# Editing a nanobody against a RimJ/RimL family N-acetyltransferase

A loop histidine stands out in this site on a bacterial RimJ/RimL family N-acetyltransferase: the starting nanobody meets it with both CDR1 and CDR3.

Target sequence: MRLRPYVHSRDFDAIKEWVADERTNAMWSANHAPFPMEKDAFSDFLTAMYDKHGDCPFVAVTDEGETVGFICTSINMESNEAMLAFVIVDPAQRGKGYGKEMIELTARYCFEILKAEAVQLNVFTVNERARKCYESAGFAERHTTPDAFPYGDELWGRCNMVKKNQ

Starting nanobody: EVQLVESGGGVVQPGRSLRLSCAASGFTLSSYTLHWVRQAPGKGLEWIGNIGIVGYTSYNPSLKSLVTISRDDSTNTLYLQMNSLRAEDTAIYYCARADYYDLELDYWGKGTLVTVSS

All structures and effects described here come from computation, and none has been measured experimentally. Numbering is sequential along each chain, following no antibody scheme, and edited residues always belong to the binder.

That histidine, target His32, initially hydrogen-bonds with binder Thr33 and the CDR3 backbone. CDR3 extends to target Phe124 and Arg158, CDR2 lies against the helix carrying target Asp44, and the framework covers target Pro150 and Leu155. The starting design is the first running best.

## 1. Tyr56→Leu and Leu105→Val

In CDR2, Tyr56 rests on target Pro34, Ala41 and Asp44 and hydrogen-bonds to the aspartate. In CDR3, Leu105 touches target Pro150. The candidate ranks far worse and has no reliable pose. Losing the hydroxyl and shrinking both side chains may leave too little to anchor it.

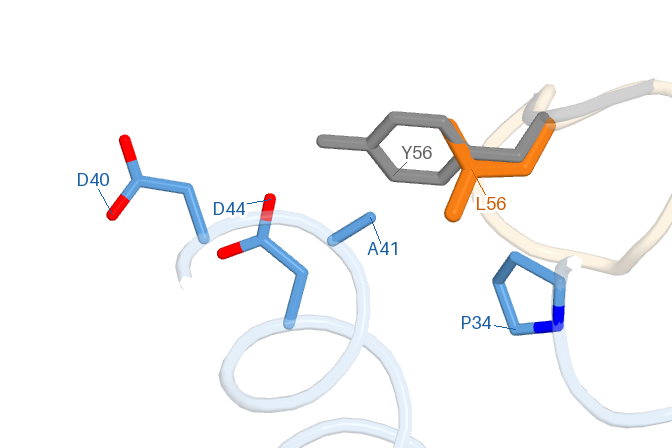
Tyr56→Leu overlaid on the earlier pose near target Pro34, Ala41 and Asp44, with the old side chain gray, the new orange and target residues blue. Here and below, any dashes link polar atoms that lie close in one sampled model; the text goes by what most predictions agree on, which may be fewer bonds.

## 2. Leu103→Ala and Leu105→Val

Leu103 in CDR3 lies against target Asn122, Val123, Phe124 and Arg158, while Leu105 meets target Pro150. Shortening both is predicted to impair binding severely. The binder cannot be placed with confidence, plausibly because CDR3 buries less nonpolar surface.

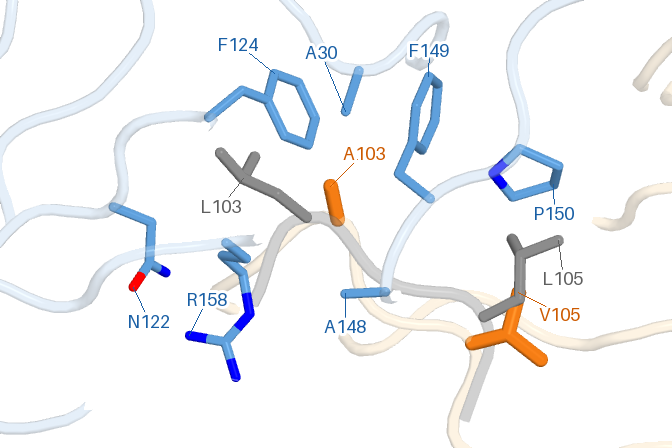
Leu103→Ala and Leu105→Val near target Phe124, Pro150 and Arg158.

## 3. Thr33→Ser and Leu103→Ala

Thr33 in CDR1 touches and hydrogen-bonds to target His32, and Leu103 covers the patch around target Phe124. This pair ranks far worse, with no dependable pose. Serine keeps a hydroxyl, so the trimmed leucine is the likelier cause, though neither edit is tested alone.

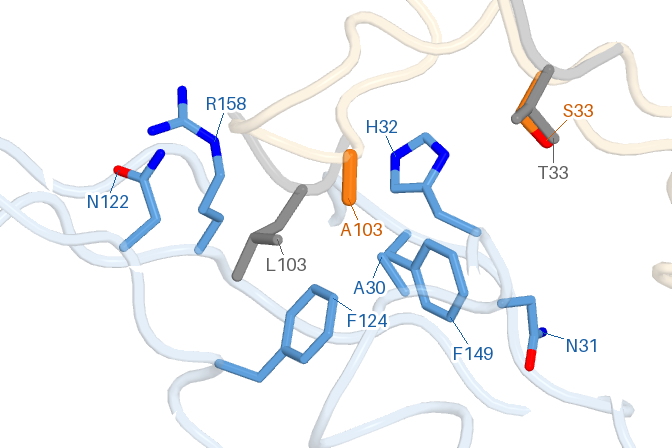
Thr33→Ser and Leu103→Ala near target His32, Asn122 and Phe124.

## 4. Asn50→Asp and Asp99→Pro

Asn50 in CDR2 hydrogen-bonds to the backbone of target Asn31, and the backbone of Asp99 in CDR3 bonds to target His32. The result ranks worse. The binder adopts a different pose, where Asp50 forms a salt bridge with target Lys52 and Pro99 has no lasting contact. Each edit removes a hydrogen-bond donor, which may disfavor the original arrangement.

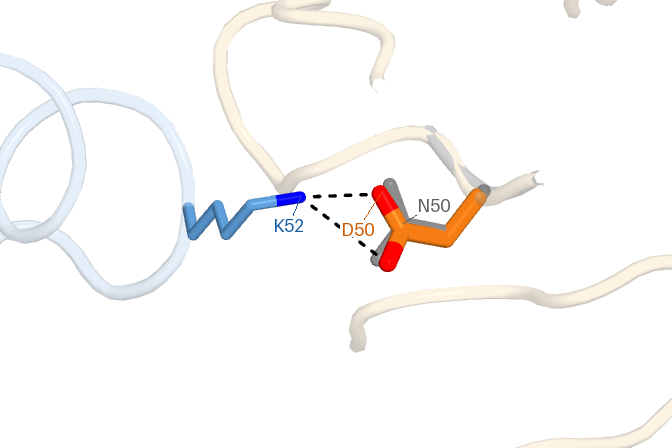
Asn50→Asp beside target Lys52, with the old binder overlaid on the new pose.

## 5. Leu103→Trp and Leu105→Ile

These leucines contact the target's Phe124 patch and Pro150, respectively. Replacing them is predicted to improve binding greatly, and both edits enter the running best.

Trp103 keeps target Asn122 and Phe124, gives up Val123 and Arg158, and reaches Trp28, Ser29 and Ala30. Ile105 only grazes target Ala148 and Pro150, while binder Tyr101 gains a hydrogen bond to target His53. The broad indole probably helps by spanning two stretches of the target, although the edits' contributions are not separated here.

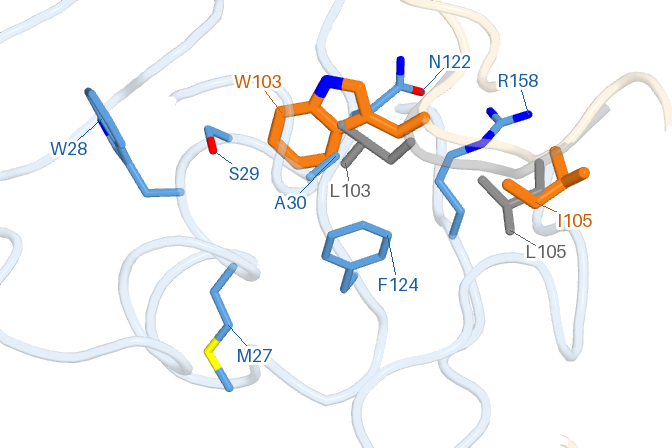
Leu103→Trp and Leu105→Ile with target Trp28, Ser29, Ala30 and Phe124.

## 6. Thr33→Leu and Tyr56→Lys

Thr33 and Tyr56 hydrogen-bond to target His32 and Asp44, respectively. The candidate ranks far worse than the running best, and its placement is uncertain. Leucine cannot supply threonine's bond, and lysine, despite a charge that suits aspartate, is probably a poor substitute for a flat ring.

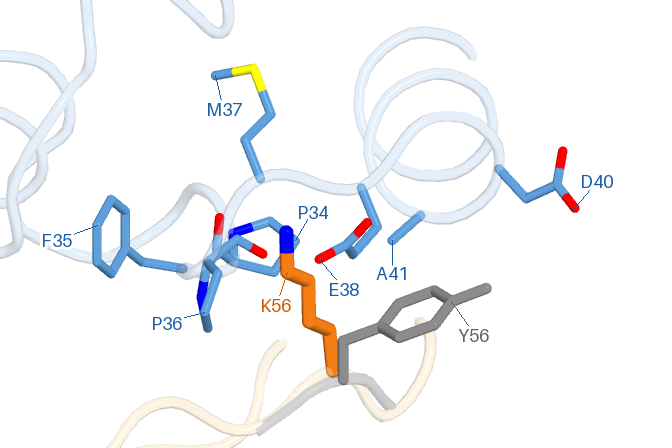
Tyr56→Lys overlaid on the earlier pose near target Pro34, Asp40 and Ala41.

## 7. Ser31→Asp and Tyr56→Ile

Ser31 in CDR1 hydrogen-bonds to target Lys52, and Tyr56 spans target Pro34, Ala41 and Asp44. Together the edits are predicted to impair binding sharply. Asp31 makes a salt bridge with target Lys52, which binder Ile53 also now touches, but Ile56 loses target Asp44 entirely. That loss may outweigh the new charge pair.

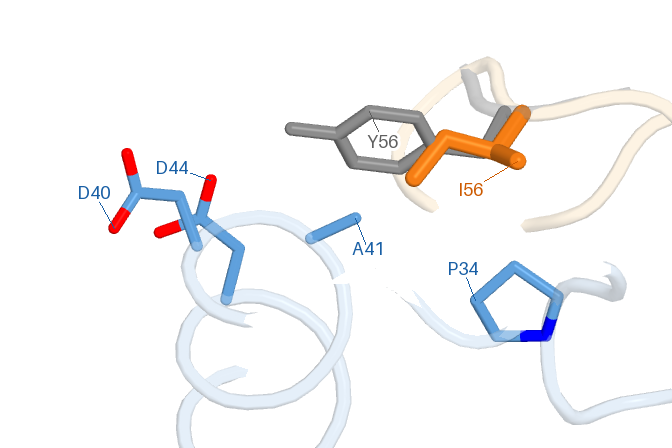
Tyr56→Ile near target Pro34, Ala41 and Asp44.

## 8. Tyr100→Asn and Tyr101→Ile

Tyr100 in CDR3 nestles among target His32, Met49, His53, Asp55 and Phe86, hydrogen-bonding to Asp55. Its neighbor Tyr101 bonds to target His53 and, through its backbone, Asn122. Without these tyrosines the design ranks far worse. No trustworthy pose emerges, suggesting that one or both help seat the loop.

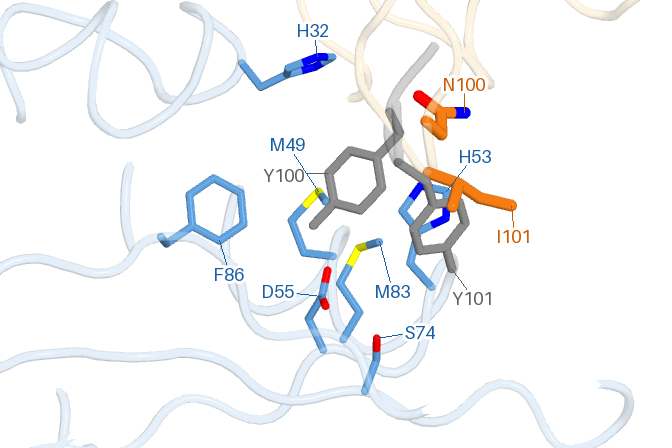
Tyr100→Asn and Tyr101→Ile near target His32, His53, Asp55 and Phe86.

## 9. Ser31→Trp and Tyr100→Met

Ser31 bonds to target Lys52, while Tyr100 reaches target Asp55 and Phe86. This candidate ranks worse. Trp31 leans on target Lys52, and Met100 keeps target His32, Met49 and His53 but loses Asp55 and Phe86. Binder Tyr101 also drops a bond to target His53. New contacts elsewhere apparently cannot make up for a less complete fit in the pocket.

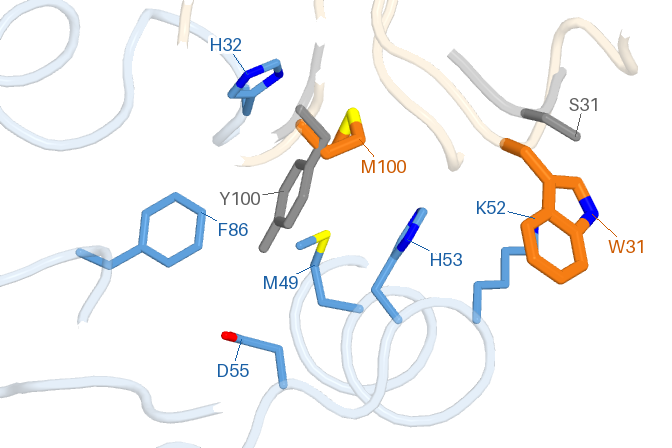
Ser31→Trp and Tyr100→Met near target Met49, Lys52, Asp55 and Phe86.

## 10. Tyr56→Phe and Trp103→Ala

Tyr56 bonds to target Asp44, and Trp103 stretches from target Trp28 to Phe124. The pair is predicted to impair binding heavily and leaves the pose unresolved. The missing hydroxyl, the space vacated by the indole, or both could be responsible.

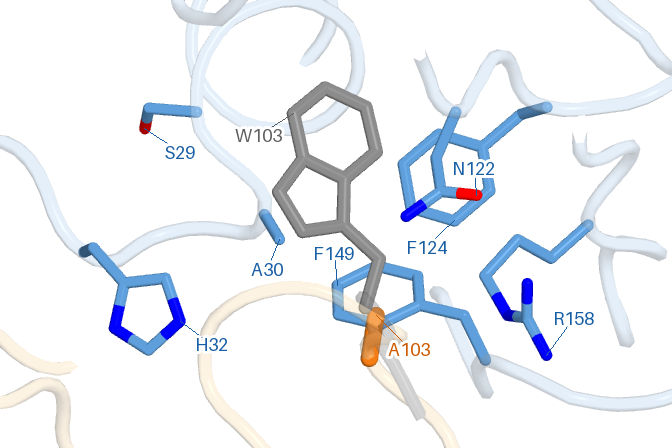
Trp103→Ala near target Ser29, Ala30 and Phe124.

## 11. Tyr100→Glu and Glu104→Asn

Tyr100 bonds to target Asp55. Glu104 in CDR3 bonds to target Thr145, touches Ala148 and forms a salt bridge with Arg158. The edited design ranks worse. Glu100 pairs with target Lys52 and bonds to His53, leaving Asp55 and Phe86, while Asn104 holds target Arg158 by a hydrogen bond and packing. An acid likely suits the aspartate-containing pocket poorly, and neutral asparagine forfeits a charge pair.

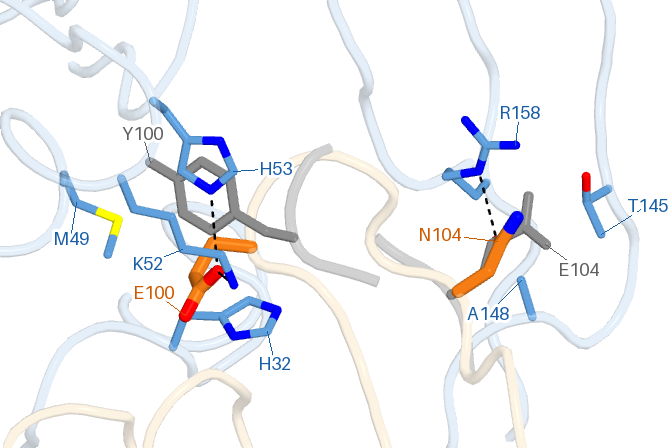
Tyr100→Glu and Glu104→Asn near target Lys52, His53 and Arg158.

## 12. Thr33→Asn and Trp103→Arg

Thr33 bonds to target His32, and Trp103 links the target's Trp28–Ala30 stretch with Asn122 and Phe124. These edits are predicted to impair binding. Asn33 bonds to the backbone of target Ala30 and Asn31. Arg103 bonds to the backbone of target Trp28 and touches Ser29, Ala30 and Phe86, but leaves Asn122 and Phe124. The added polar bonds may not repay the lost aromatic packing.

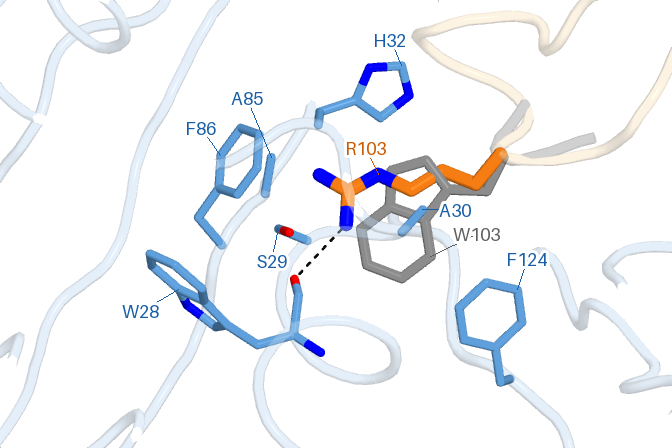
Trp103→Arg near target Trp28, Ala30, Phe86 and Phe124.

## 13. Asn50→Tyr and Ser58→Phe

In CDR2, Asn50 and Ser58 hydrogen-bond to the target backbone at Asn31 and Phe35, respectively. With aromatics here, the candidate ranks far worse and finds no convincing pose. There is probably too little room for rings so close to the target's main chain.

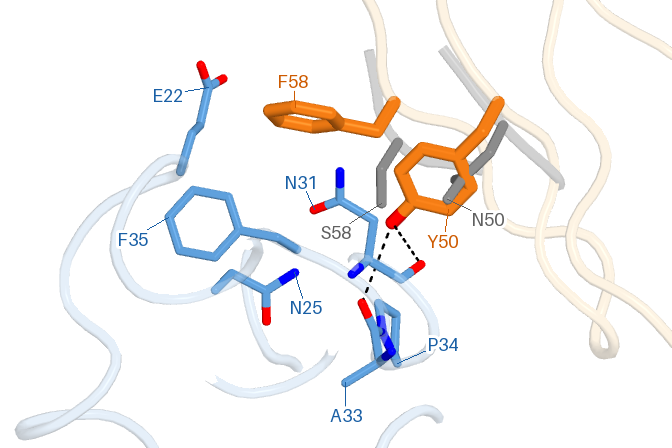
Asn50→Tyr and Ser58→Phe near target Asn31, Pro34 and Phe35.

## 14. Ser31→Asp and Asp102→Glu

Ser31 hydrogen-bonds to target Lys52, and Asp102 in CDR3 holds target Arg158 through a backbone bond. The candidate ranks better and becomes the running best, carrying both edits forward.

Asp31 forms a salt bridge with target Lys52. Glu102 keeps its backbone bond and adds a salt bridge to target Arg158, presumably thanks to its extra methylene. Binder Ile105 also settles against target Pro150 and gains a backbone bond to Ala148. Either charge pair may contribute, and Asp31's presence here points to Ile56 as the liability in candidate 7.

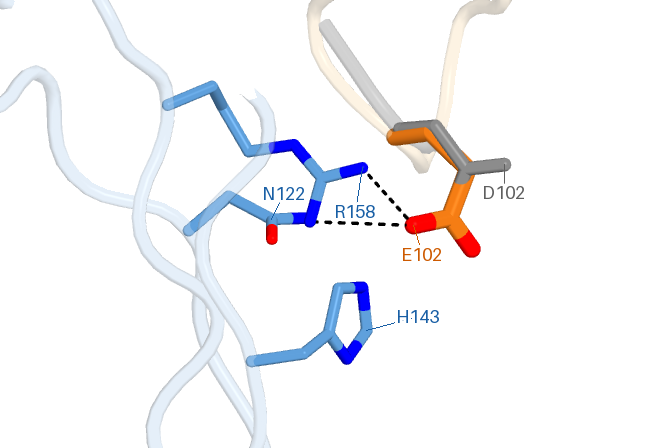
Asp102→Glu near target Asn122, His143 and Arg158.

## 15. Tyr56→Trp and Trp103→Leu

Tyr56 bonds to target Asp44, while Trp103 extends to target Trp28 and Ser29. This combination ranks far worse. Trp56 retains target Pro34 and Ala41 but not Asp44. Leu103 returns to the target's Phe124 patch and touches Ala30, falling short of Trp28 and Ser29. Either loss could explain the drop.

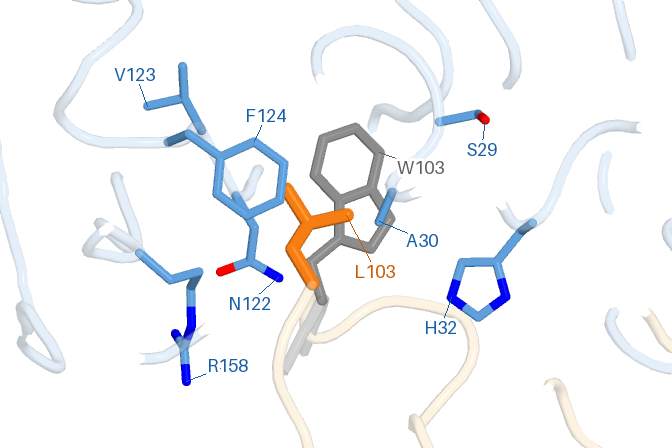
Trp103→Leu near target Ala30, Val123, Phe124 and Arg158.

## 16. Thr33→Leu and Trp103→Leu

Thr33 bonds to target His32, and Trp103 lies between target Trp28 and Phe124. Two leucines here are predicted to impair binding markedly. Leu33 touches target Asn31 and His32 without a hydrogen bond, and Leu103 again misses target Trp28 and Ser29. Binder Ser58 loses its bond to target Phe35 and binder Tyr56 its packing against target Asp44, so the disturbance seems to spread into CDR2.

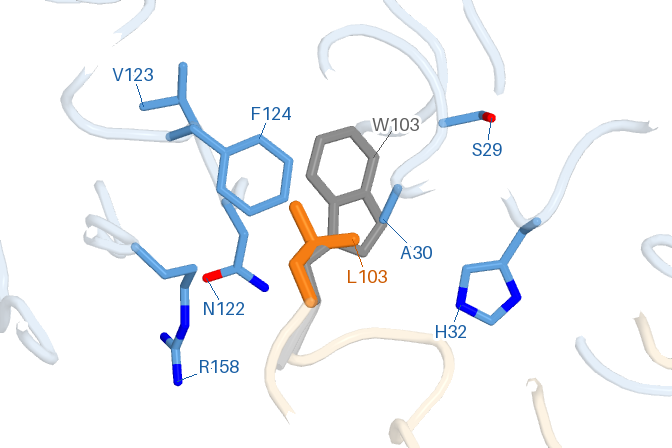
Trp103→Leu near target Ser29, Ala30, Asn122 and Phe124.

## 17. Ser30→Gln and Ile105→Val

Ser30 in CDR1 just brushes target Lys52. Ile105 rests on target Pro150 and shares a backbone bond with Ala148. The candidate ranks worse. Gln30 finds no consistent partner, and Val105 keeps the backbone bond but loses the proline, probably because it is one carbon shorter.

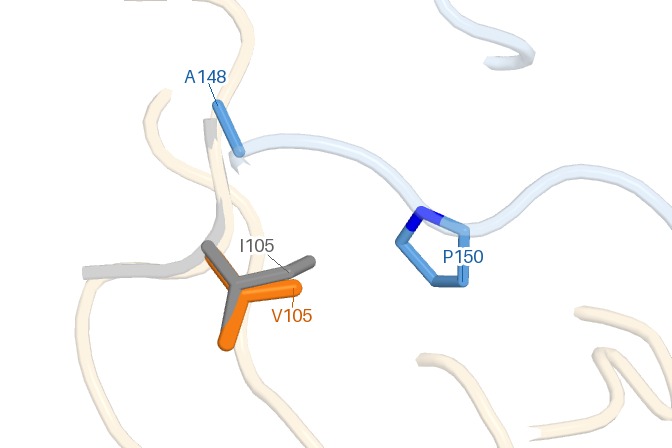
Ile105→Val near target Ala148 and Pro150.

## The overall best and what the target wants

Final nanobody: EVQLVESGGGVVQPGRSLRLSCAASGFTLSDYTLHWVRQAPGKGLEWIGNIGIVGYTSYNPSLKSLVTISRDDSTNTLYLQMNSLRAEDTAIYYCARADYYEWEIDYWGKGTLVTVSS

Candidate 14 is the overall best, carrying Ser31→Asp, Asp102→Glu, Leu103→Trp and Leu105→Ile. It ranks far better than the start, and its interface is confidently predicted.

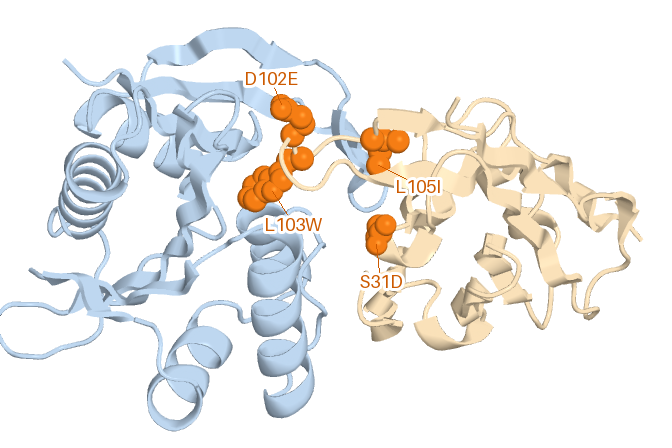
The final complex, with the target pale blue, the binder pale orange and side chains that differ from the start as orange spheres.

Because edits come in pairs, preferences at single positions are inferences. The predictions favor an aromatic core in CDR3: Tyr100 reaching target Asp55 and Phe86, Tyr101 against target His53, and Trp103 spanning target Trp28 to Phe124. In CDR2 they favor Tyr56, whose ring and hydroxyl together engage target Pro34, Ala41 and Asp44. Every candidate replacing it ranks far worse, even with another aromatic.

Around this core, the predictions favor acids facing the target's basic residues, with binder Asp31 at Lys52 and binder Glu102 and Glu104 at Arg158. They also favor small polar side chains at binder positions 33, 50 and 58, and a nonpolar one at 105 long enough to reach target Pro150.

They disfavor trimming the aromatics, putting valine at 105, introducing charge at 100 or 103, and placing bulky side chains where small ones hydrogen-bond to the target's Asn31–Phe35 loop.